Client: The target is a nucleotidyltransferase family protein from Enterococcus innesii, possibly a single domain of it: MMYTLTEIKQIVLPIAKKYGVAEMYLFGSYARGEADEQSDLDFAVKEDASGYLIDHYFSFVEELETAFQKEIDLIFLDSVNESATRFANRFAPRFEKDKVKVA

The starting binder is a nanobody, numbered sequentially along its chain: QVQLQESGGGLVQSGGSLRLSCAASRNIDIFSVIGWYRQAPGNQRELVASISRYGTTNYVDSVKGRFTISRDIAENTVYLQMNSLNPEDTAVYYCKGLALRGGQPASYWGKGTQVTVSS

Computed backbone of the complex, before any changes:
């Protein structure tokens, strides 16, 4: 199953709100318009201050994978509890070029 | 290198109980969350229950009231107490840990333990 950006935003927004996600970005092949039927969905998330996302992480991933019927790859943006400098240097330039905000 | 090892699986009759253990080779508190997943033949692996290092638990609806997840920090072990088992609970049960490495999620899987519930 392939998804449009509009469909991705519609699915993601209520799930992101439920799990205390402050910001969520699509990246990878979907963000570049290069996805096919076999492509995973790649998201970067920033949690809010509650810590709810981490405590419910496996449930969050499960709900996304169920909604999309696809594997979901997640990375964390800078959270209040982790340093931005730990974000991979070789990843960050491509991510900033390609990212699309979805929540 | 932290490893997770499941034990406690086996054959049990319907209505019976089993307790699964997920032992960490080192301090279990490196994991922000530990969860149990299961996979029956021909099915996708599914989340069953999880517990955060702060004690927050989550259960899927099909096991609520029958299964209890708990942790014992001194033993570096997470337990899944499974009561009122039925044949639909038959699966390989896997322990999964989430650690934050450099602020990024890293998952660690155990090798699995078989649970078989006969009628």
């Amino acid at each position: 199953m392939m998804y449009t950006l509009t469909e991705i935003k519609q699915i993601v927004l209520p799930i992101a709100k439920k799990y205390g996600v402050a910001e969520m970005y699509l990246f990878g092949s979907y963000a570049r318009g290069e996805a096919d039927e076999q492509s995973d969905l790649d998201f970067a998330v920033k949690e809010d201050a509650s810590g709810y996302l981490i405590d419910h992480y496996f449930s969050f991933v499960e709900e996304l994978e169920t909604a999309f019927q696809k594997e979901i790859d997640l990375i964390f943006l800078d959270s209040v509890n982790e340093s931005a400098t730990r974000f991979a240097n070789r990843f960050a330039p491509r991510f900033e070029k390609d990212k699309v905000k979805v929540a | 290198q932290v490893q997770l090892q499941e034990s406690g699986g086996g054959l049990v009759q319907s209505g019976g109980s089993l307790r699964l253990s997920c032992a960490a080779s080192r301090n279990i508190d490196i994991f922000s969350v530990i969860g149990w997943y299961r996979q029956a033949p021909g099915n996708q692996r599914e989340l069953v229950a999880s517990i955060s290092r702060y004690g927050t638990t989550n259960y899927v609806d099909s096991v609520k009231g029958r299964f209890t997840i708990s942790r014992d920090i001194a033993e570096n072990t997470v337990y899944l107490q499974m009561n009122s088992l039925n044949p639909e609970d038959t699966a390989v049960y896997y322990c999964k840990g989430l650690a934050l490495r450099g602020g990024q999620p890293a998952s660690y899987w155990g090798k699995g333990t078989q649970v078989t519930v006969s009628s």

Where do they meet?

Consultant: At a helical patch of the target and a nearby strand. The target's F58 is surrounded by the binder's V33, Y37, L47, K96 and L98. CDR2 lies against target D55 and H56, while CDR3 reaches target Y57 and the strand residues I75 and F76. All structures and binding effects here are computed, and none is measured.

Client: Every edit is to the binder. What does the first trial, N58H+Q104M, do?

Consultant: It scores far below the start, which remains the running best. In the start, N58 in CDR2 rests against target H56, and Q104 in CDR3 touches target I75 and F76, hydrogen bonding to the latter's backbone. Methionine cannot donate that bond, but the variant has no reliable pose, so the cause is open.

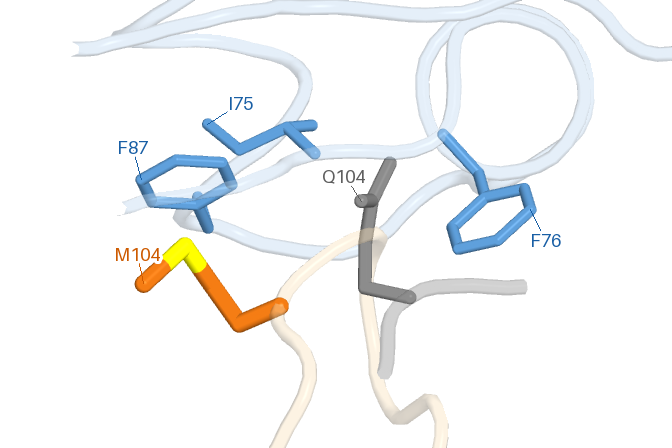
Q104M near target I75, F76 and F87, with the old side chain gray, the new one orange and target residues blue. These views use one predicted model apiece and draw its polar contacts as dashes; some don't hold up in repeat predictions, and the text doesn't count them.

Client: What about F31L+L100I+Q104I+S107T?

Consultant: That is predicted to bind more tightly and becomes the running best. In CDR3, I100 keeps the contact with target F76 and adds I54. I104 keeps target I75 and trades F76 for F87. Its side-chain hydrogen bond is gone, but binder G103 now bonds to target F76, backbone to backbone. Binder N58 gains a hydrogen bond to target S59, while P105 leaves F76. Binder positions 31 and 107 make no lasting contact. The isoleucines plausibly suit this hydrophobic surface, though no edit is tested alone.

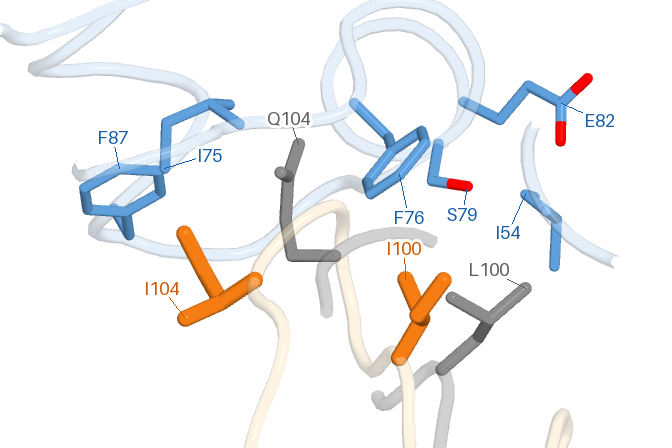
Q104I and L100I with target I54, I75, F76 and F87.

Client: And I30R+S32N, in CDR1?

Consultant: The pair scores above the running best and is carried forward. Binder S32 only grazes target I54, whereas the longer N32 settles against it, and binder P105 regains target F76. Position 30 has no stable contact either way. Closer packing may help, but the credit belongs to the pair.

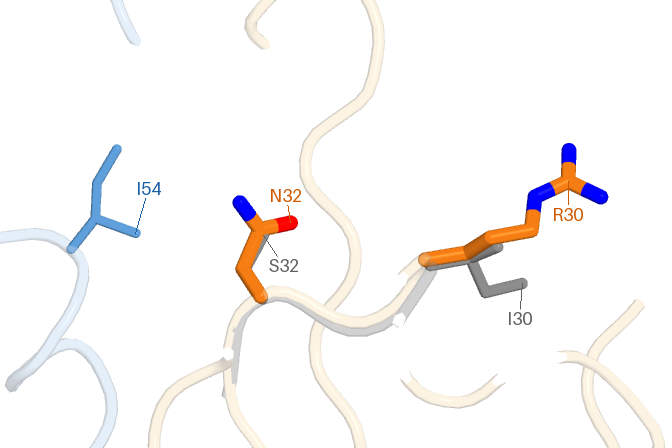
S32N and I30R with target I54.

Client: How does V33L+R101V+A106S fare?

Consultant: It is predicted to bind more tightly, so all three edits are kept. L33 in CDR1 retains valine's contacts with target D55 and F58 and adds Y57, suggesting that leucine's extra reach fills space beside the rings. Binder positions 101 and 106 stay out of steady contact. Elsewhere, binder Y37 and N58 gain hydrogen bonds to target E62 and H56 respectively, while binder N32 loosens from target I54 and S52 loses a bond to target D55.

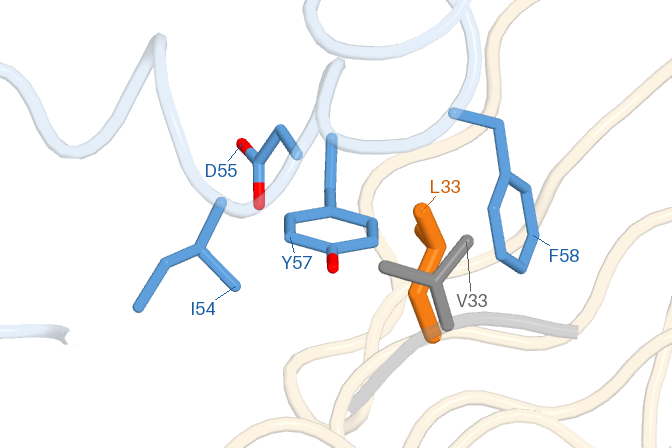
V33L with target I54, D55, Y57 and F58.

Client: What happens with N32M+T56N+L98Y+P105M?

Consultant: It scores far below the running best. There, binder L98 lies against target Y57 and F58, P105 against Y57 and L74, and T56 against D55, with N32 just brushing I54. Larger side chains at 98 and 105 could crowd target Y57, but no dependable pose emerges to show it.

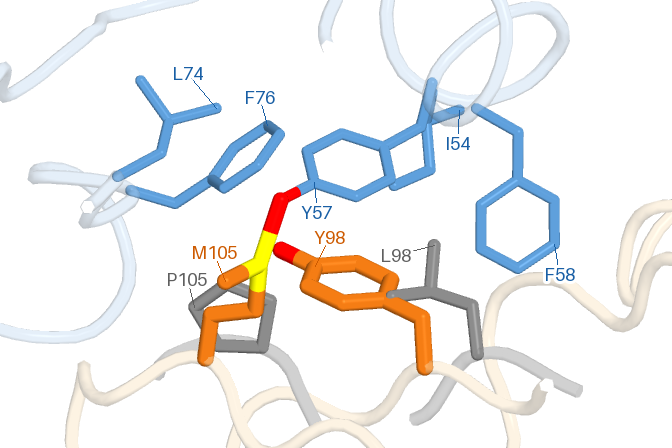
P105M and L98Y with target Y57, F58, L74 and F76.

Client: And N58S+P105A?

Consultant: Predicted binding is much weaker. Binder S58 hardly reaches target H56, losing asparagine's hydrogen bond and packing. A105 still touches target Y57 but gives up L74. Both smaller side chains shed contacts, so either or both may account for the drop.

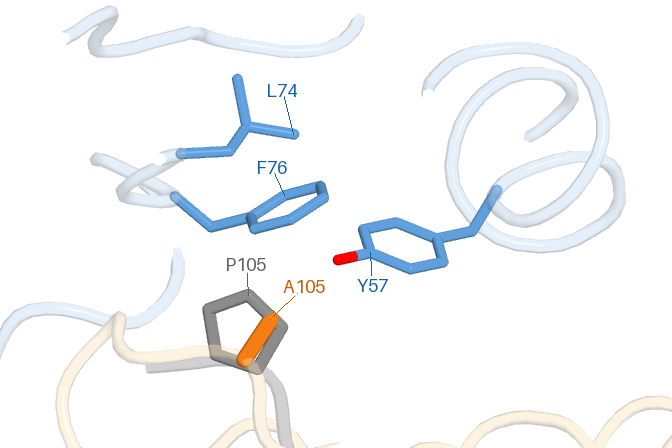
P105A with target Y57, L74 and F76.

Client: What of S50V+G97L+L98P+G102L?

Consultant: This variant falls far below the running best and has no trustworthy pose. Beforehand, binder S50 skims target D55, G97 skims F58, and G102 skims S79 and V80. Replacing two glycines and introducing proline could reshape CDR3, besides removing L98 from the target's Y57 and F58 rings.

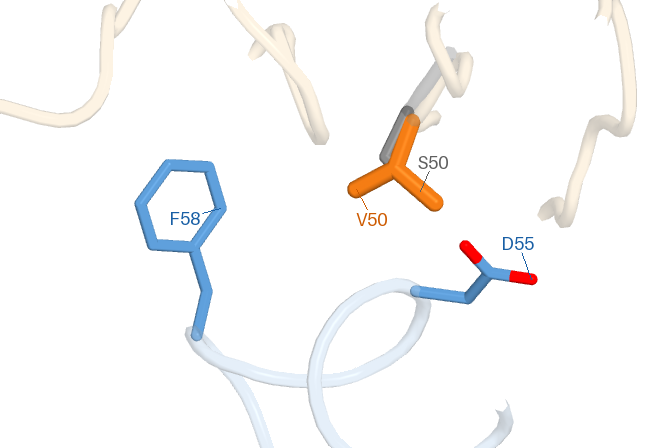
S50V near target D55 and F58, with the variant laid onto the earlier design's pose.

Client: How about D29L+I34V+Y54G+A99E?

Consultant: It scores about level with the running best and is not adopted. Binder positions 29, 54 and 99 make no steady contact before or after, and both residues at 34 only brush target F58. That probably explains why such different chemistry is tolerated.

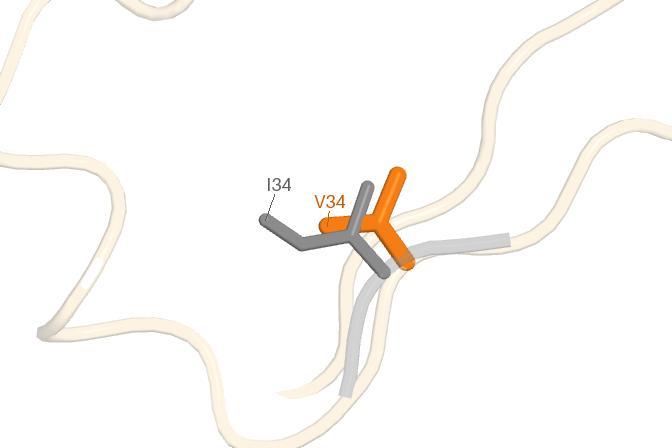
I34V, with no target residue close enough to be drawn.

Client: What does G103L+I104L do?

Consultant: It is predicted to bind more weakly. Binder L103 keeps the backbone bond to target F76 and adds packing on I75, S79, V80, F87 and A88, while binder G102 gains a backbone bond to target S79. However, L104 loses isoleucine's contact with target F87 and scarcely meets I75. The new leucine at 103 may displace its neighbor or strain the loop. The added contacts bring no net gain.

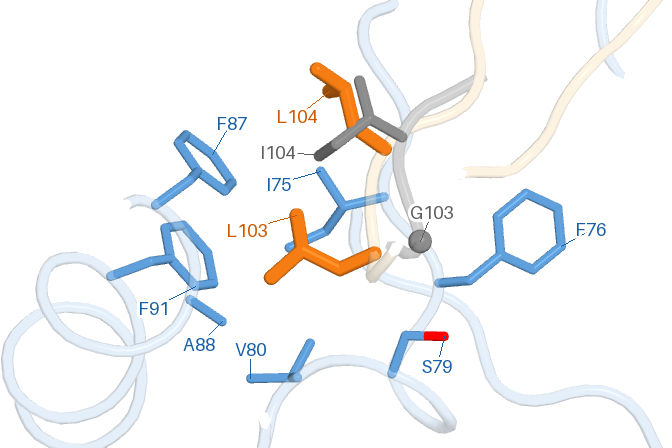
G103L and I104L with target I75, F76, S79, V80 and F87.

Client: And L33N+G35N+T56K+L98R?

Consultant: It lands far below the running best, with no convincing pose. Binder L33 and L98 both cover target Y57 and F58, so polar replacements plausibly remove hydrophobic packing. G35, at the edge of target F58, and T56, against target D55, also change, which prevents assigning blame.

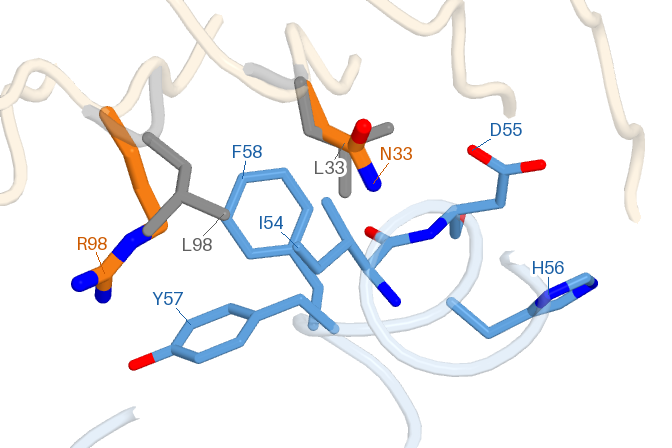
L98R and L33N near target D55, Y57 and F58, with the variant laid onto the earlier design's pose.

Client: What about L33I+T56Q+G102I?

Consultant: The variant is predicted to bind much more weakly, and its placement is uncertain. Isoleucine branches closer to the backbone and may miss binder L33's fit against target D55, Y57 and F58. Equally, the larger residues at 56 and 102 could disturb the approach to target D55 or to S79 and V80.

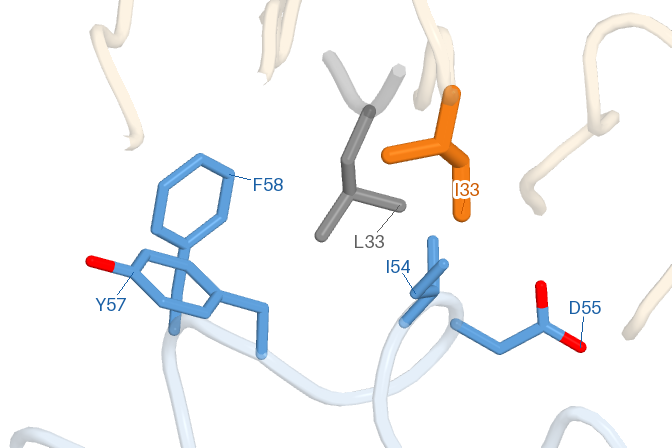
L33I with target I54, D55, Y57 and F58.

Client: How does L33S+S52N compare?

Consultant: It scores far below the running best, and the pose shifts. Binder S33 hydrogen bonds to target D55 but no longer covers Y57 and F58. Binder position 52, formerly grazing target D55, now bonds to the backbone of target A49 and touches G51. Other hydrogen bonds appear, but binder Y37 loses target F58 and E62. The new polar contacts apparently do not make up for the lost packing.

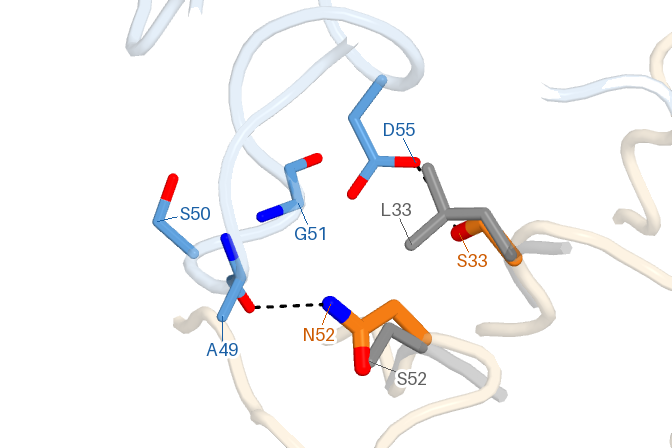
L33S and S52N near target A49, S50, G51 and D55, with the old binder laid onto the new pose.

Client: And N32H+G35F+T56V+T107S?

Consultant: Much weaker binding is predicted, without a settled pose. Binder N32, G35 and T107 make only glancing contacts in the running best. Phenylalanine at 35 may be too bulky beside target F58, and V56 removes a hydroxyl near target D55, but both explanations are inferences.

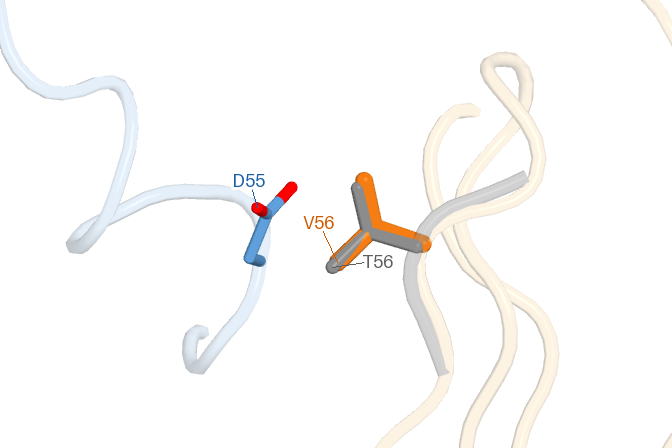
T56V near target D55, with the variant laid onto the earlier design's pose.

Client: What comes of G35T+L98R+I104T?

Consultant: It scores far below the running best and cannot be placed reliably. Binder L98, on target Y57 and F58, and I104, on target I75 and F87, both turn polar, which could weaken two hydrophobic patches together. T35 also adds bulk near target F58.

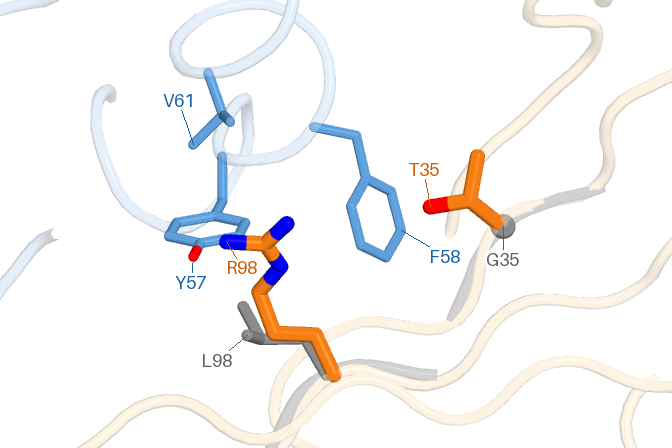
L98R and G35T near target Y57, F58 and V61, with the variant laid onto the earlier design's pose.

Client: What about K96R+L98I?

Consultant: The pair is predicted to bind far more weakly, again with no reliable pose. Binder K96 and L98 both press on target F58, and L98 also meets Y57. Charge and hydrophobicity are preserved, so shape may matter at one or both positions.

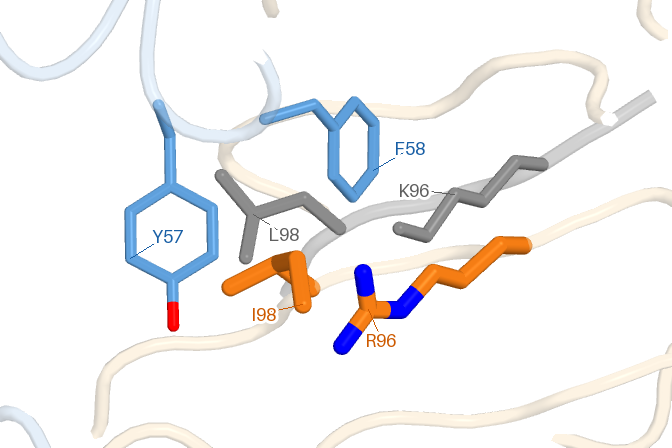
L98I and K96R with target Y57 and F58.

Client: And N32F+L33Y+N58R+P105W?

Consultant: That scores far below the running best and leaves the pose unresolved. Every side chain grows. Rings at binder 33 and 105 might crowd target Y57, which the old residues already touch, and arginine may not reproduce binder N58's bond to target H56.

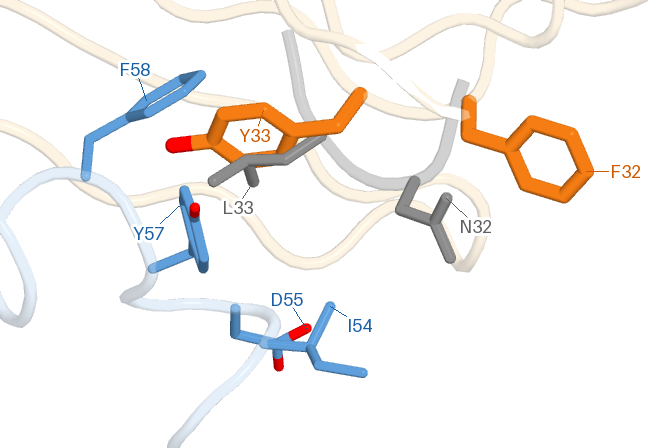
L33Y and N32F near target I54, D55, Y57 and F58, with the variant laid onto the earlier design's pose.

Client: How does N58T+L98S do?

Consultant: Predicted binding drops sharply, and no credible pose remains. Threonine may fall short of target H56, where binder N58 hydrogen bonds, and serine offers little of L98's surface to target Y57 and F58.

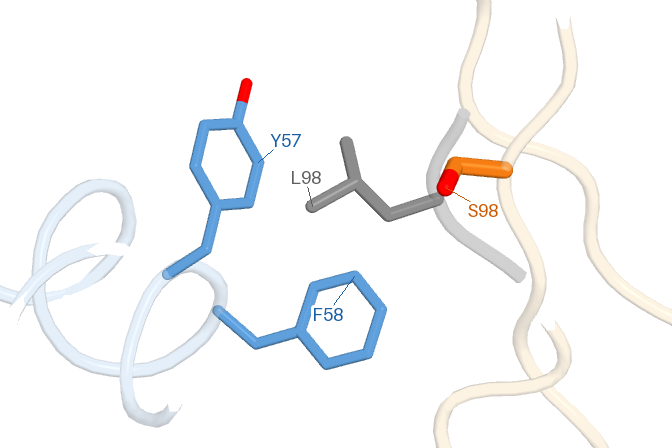
L98S near target Y57 and F58, with the variant laid onto the earlier design's pose.

Client: Which design is best overall?

Consultant: The one from the fourth trial, carrying I30R+F31L+S32N+V33L+L100I+R101V+Q104I+A106S+S107T. It scores far above the start, and its interface is modelled with confidence.

Its sequence is: QVQLQESGGGLVQSGGSLRLSCAASRNIDRLNLIGWYRQAPGNQRELVASISRYGTTNYVDSVKGRFTISRDIAENTVYLQMNSLNPEDTAVYYCKGLAIVGGIPSTYWGKGTQVTVSS

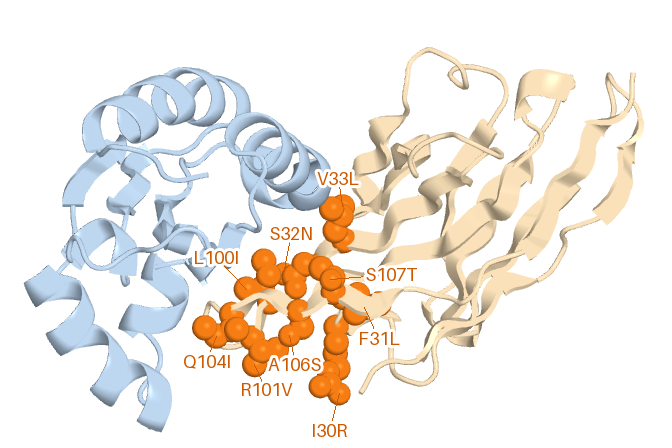
The whole final complex, with the target pale blue, the binder pale orange and side chains that differ from the start as orange spheres.

Client: So what does this target want from a binder?

Consultant: The predictions favor closely fitted, mostly aliphatic packing around target Y57 and F58. Binder L33 and L98 cover both rings, Y37, L47 and K96 surround F58, and P105 meets Y57 and L74. Along the target's strand, they favor binder I100 against F76 and nearby I54, I104 against I75 and F87, and G103 bonding to F76's backbone. Polar residues complete the site: binder Y37 bonds to target E62, N58 bonds to H56, and T56 rests on D55.

The predictions argue against polar, aromatic or differently branched replacements for the two leucines, against replacing binder N58 or P105, and against adding bulk at glycines 35, 97, 102 and 103. Binder positions 29, 34, 54 and 99 appear tolerant. Because edits always come in groups, these preferences are inferred from combinations.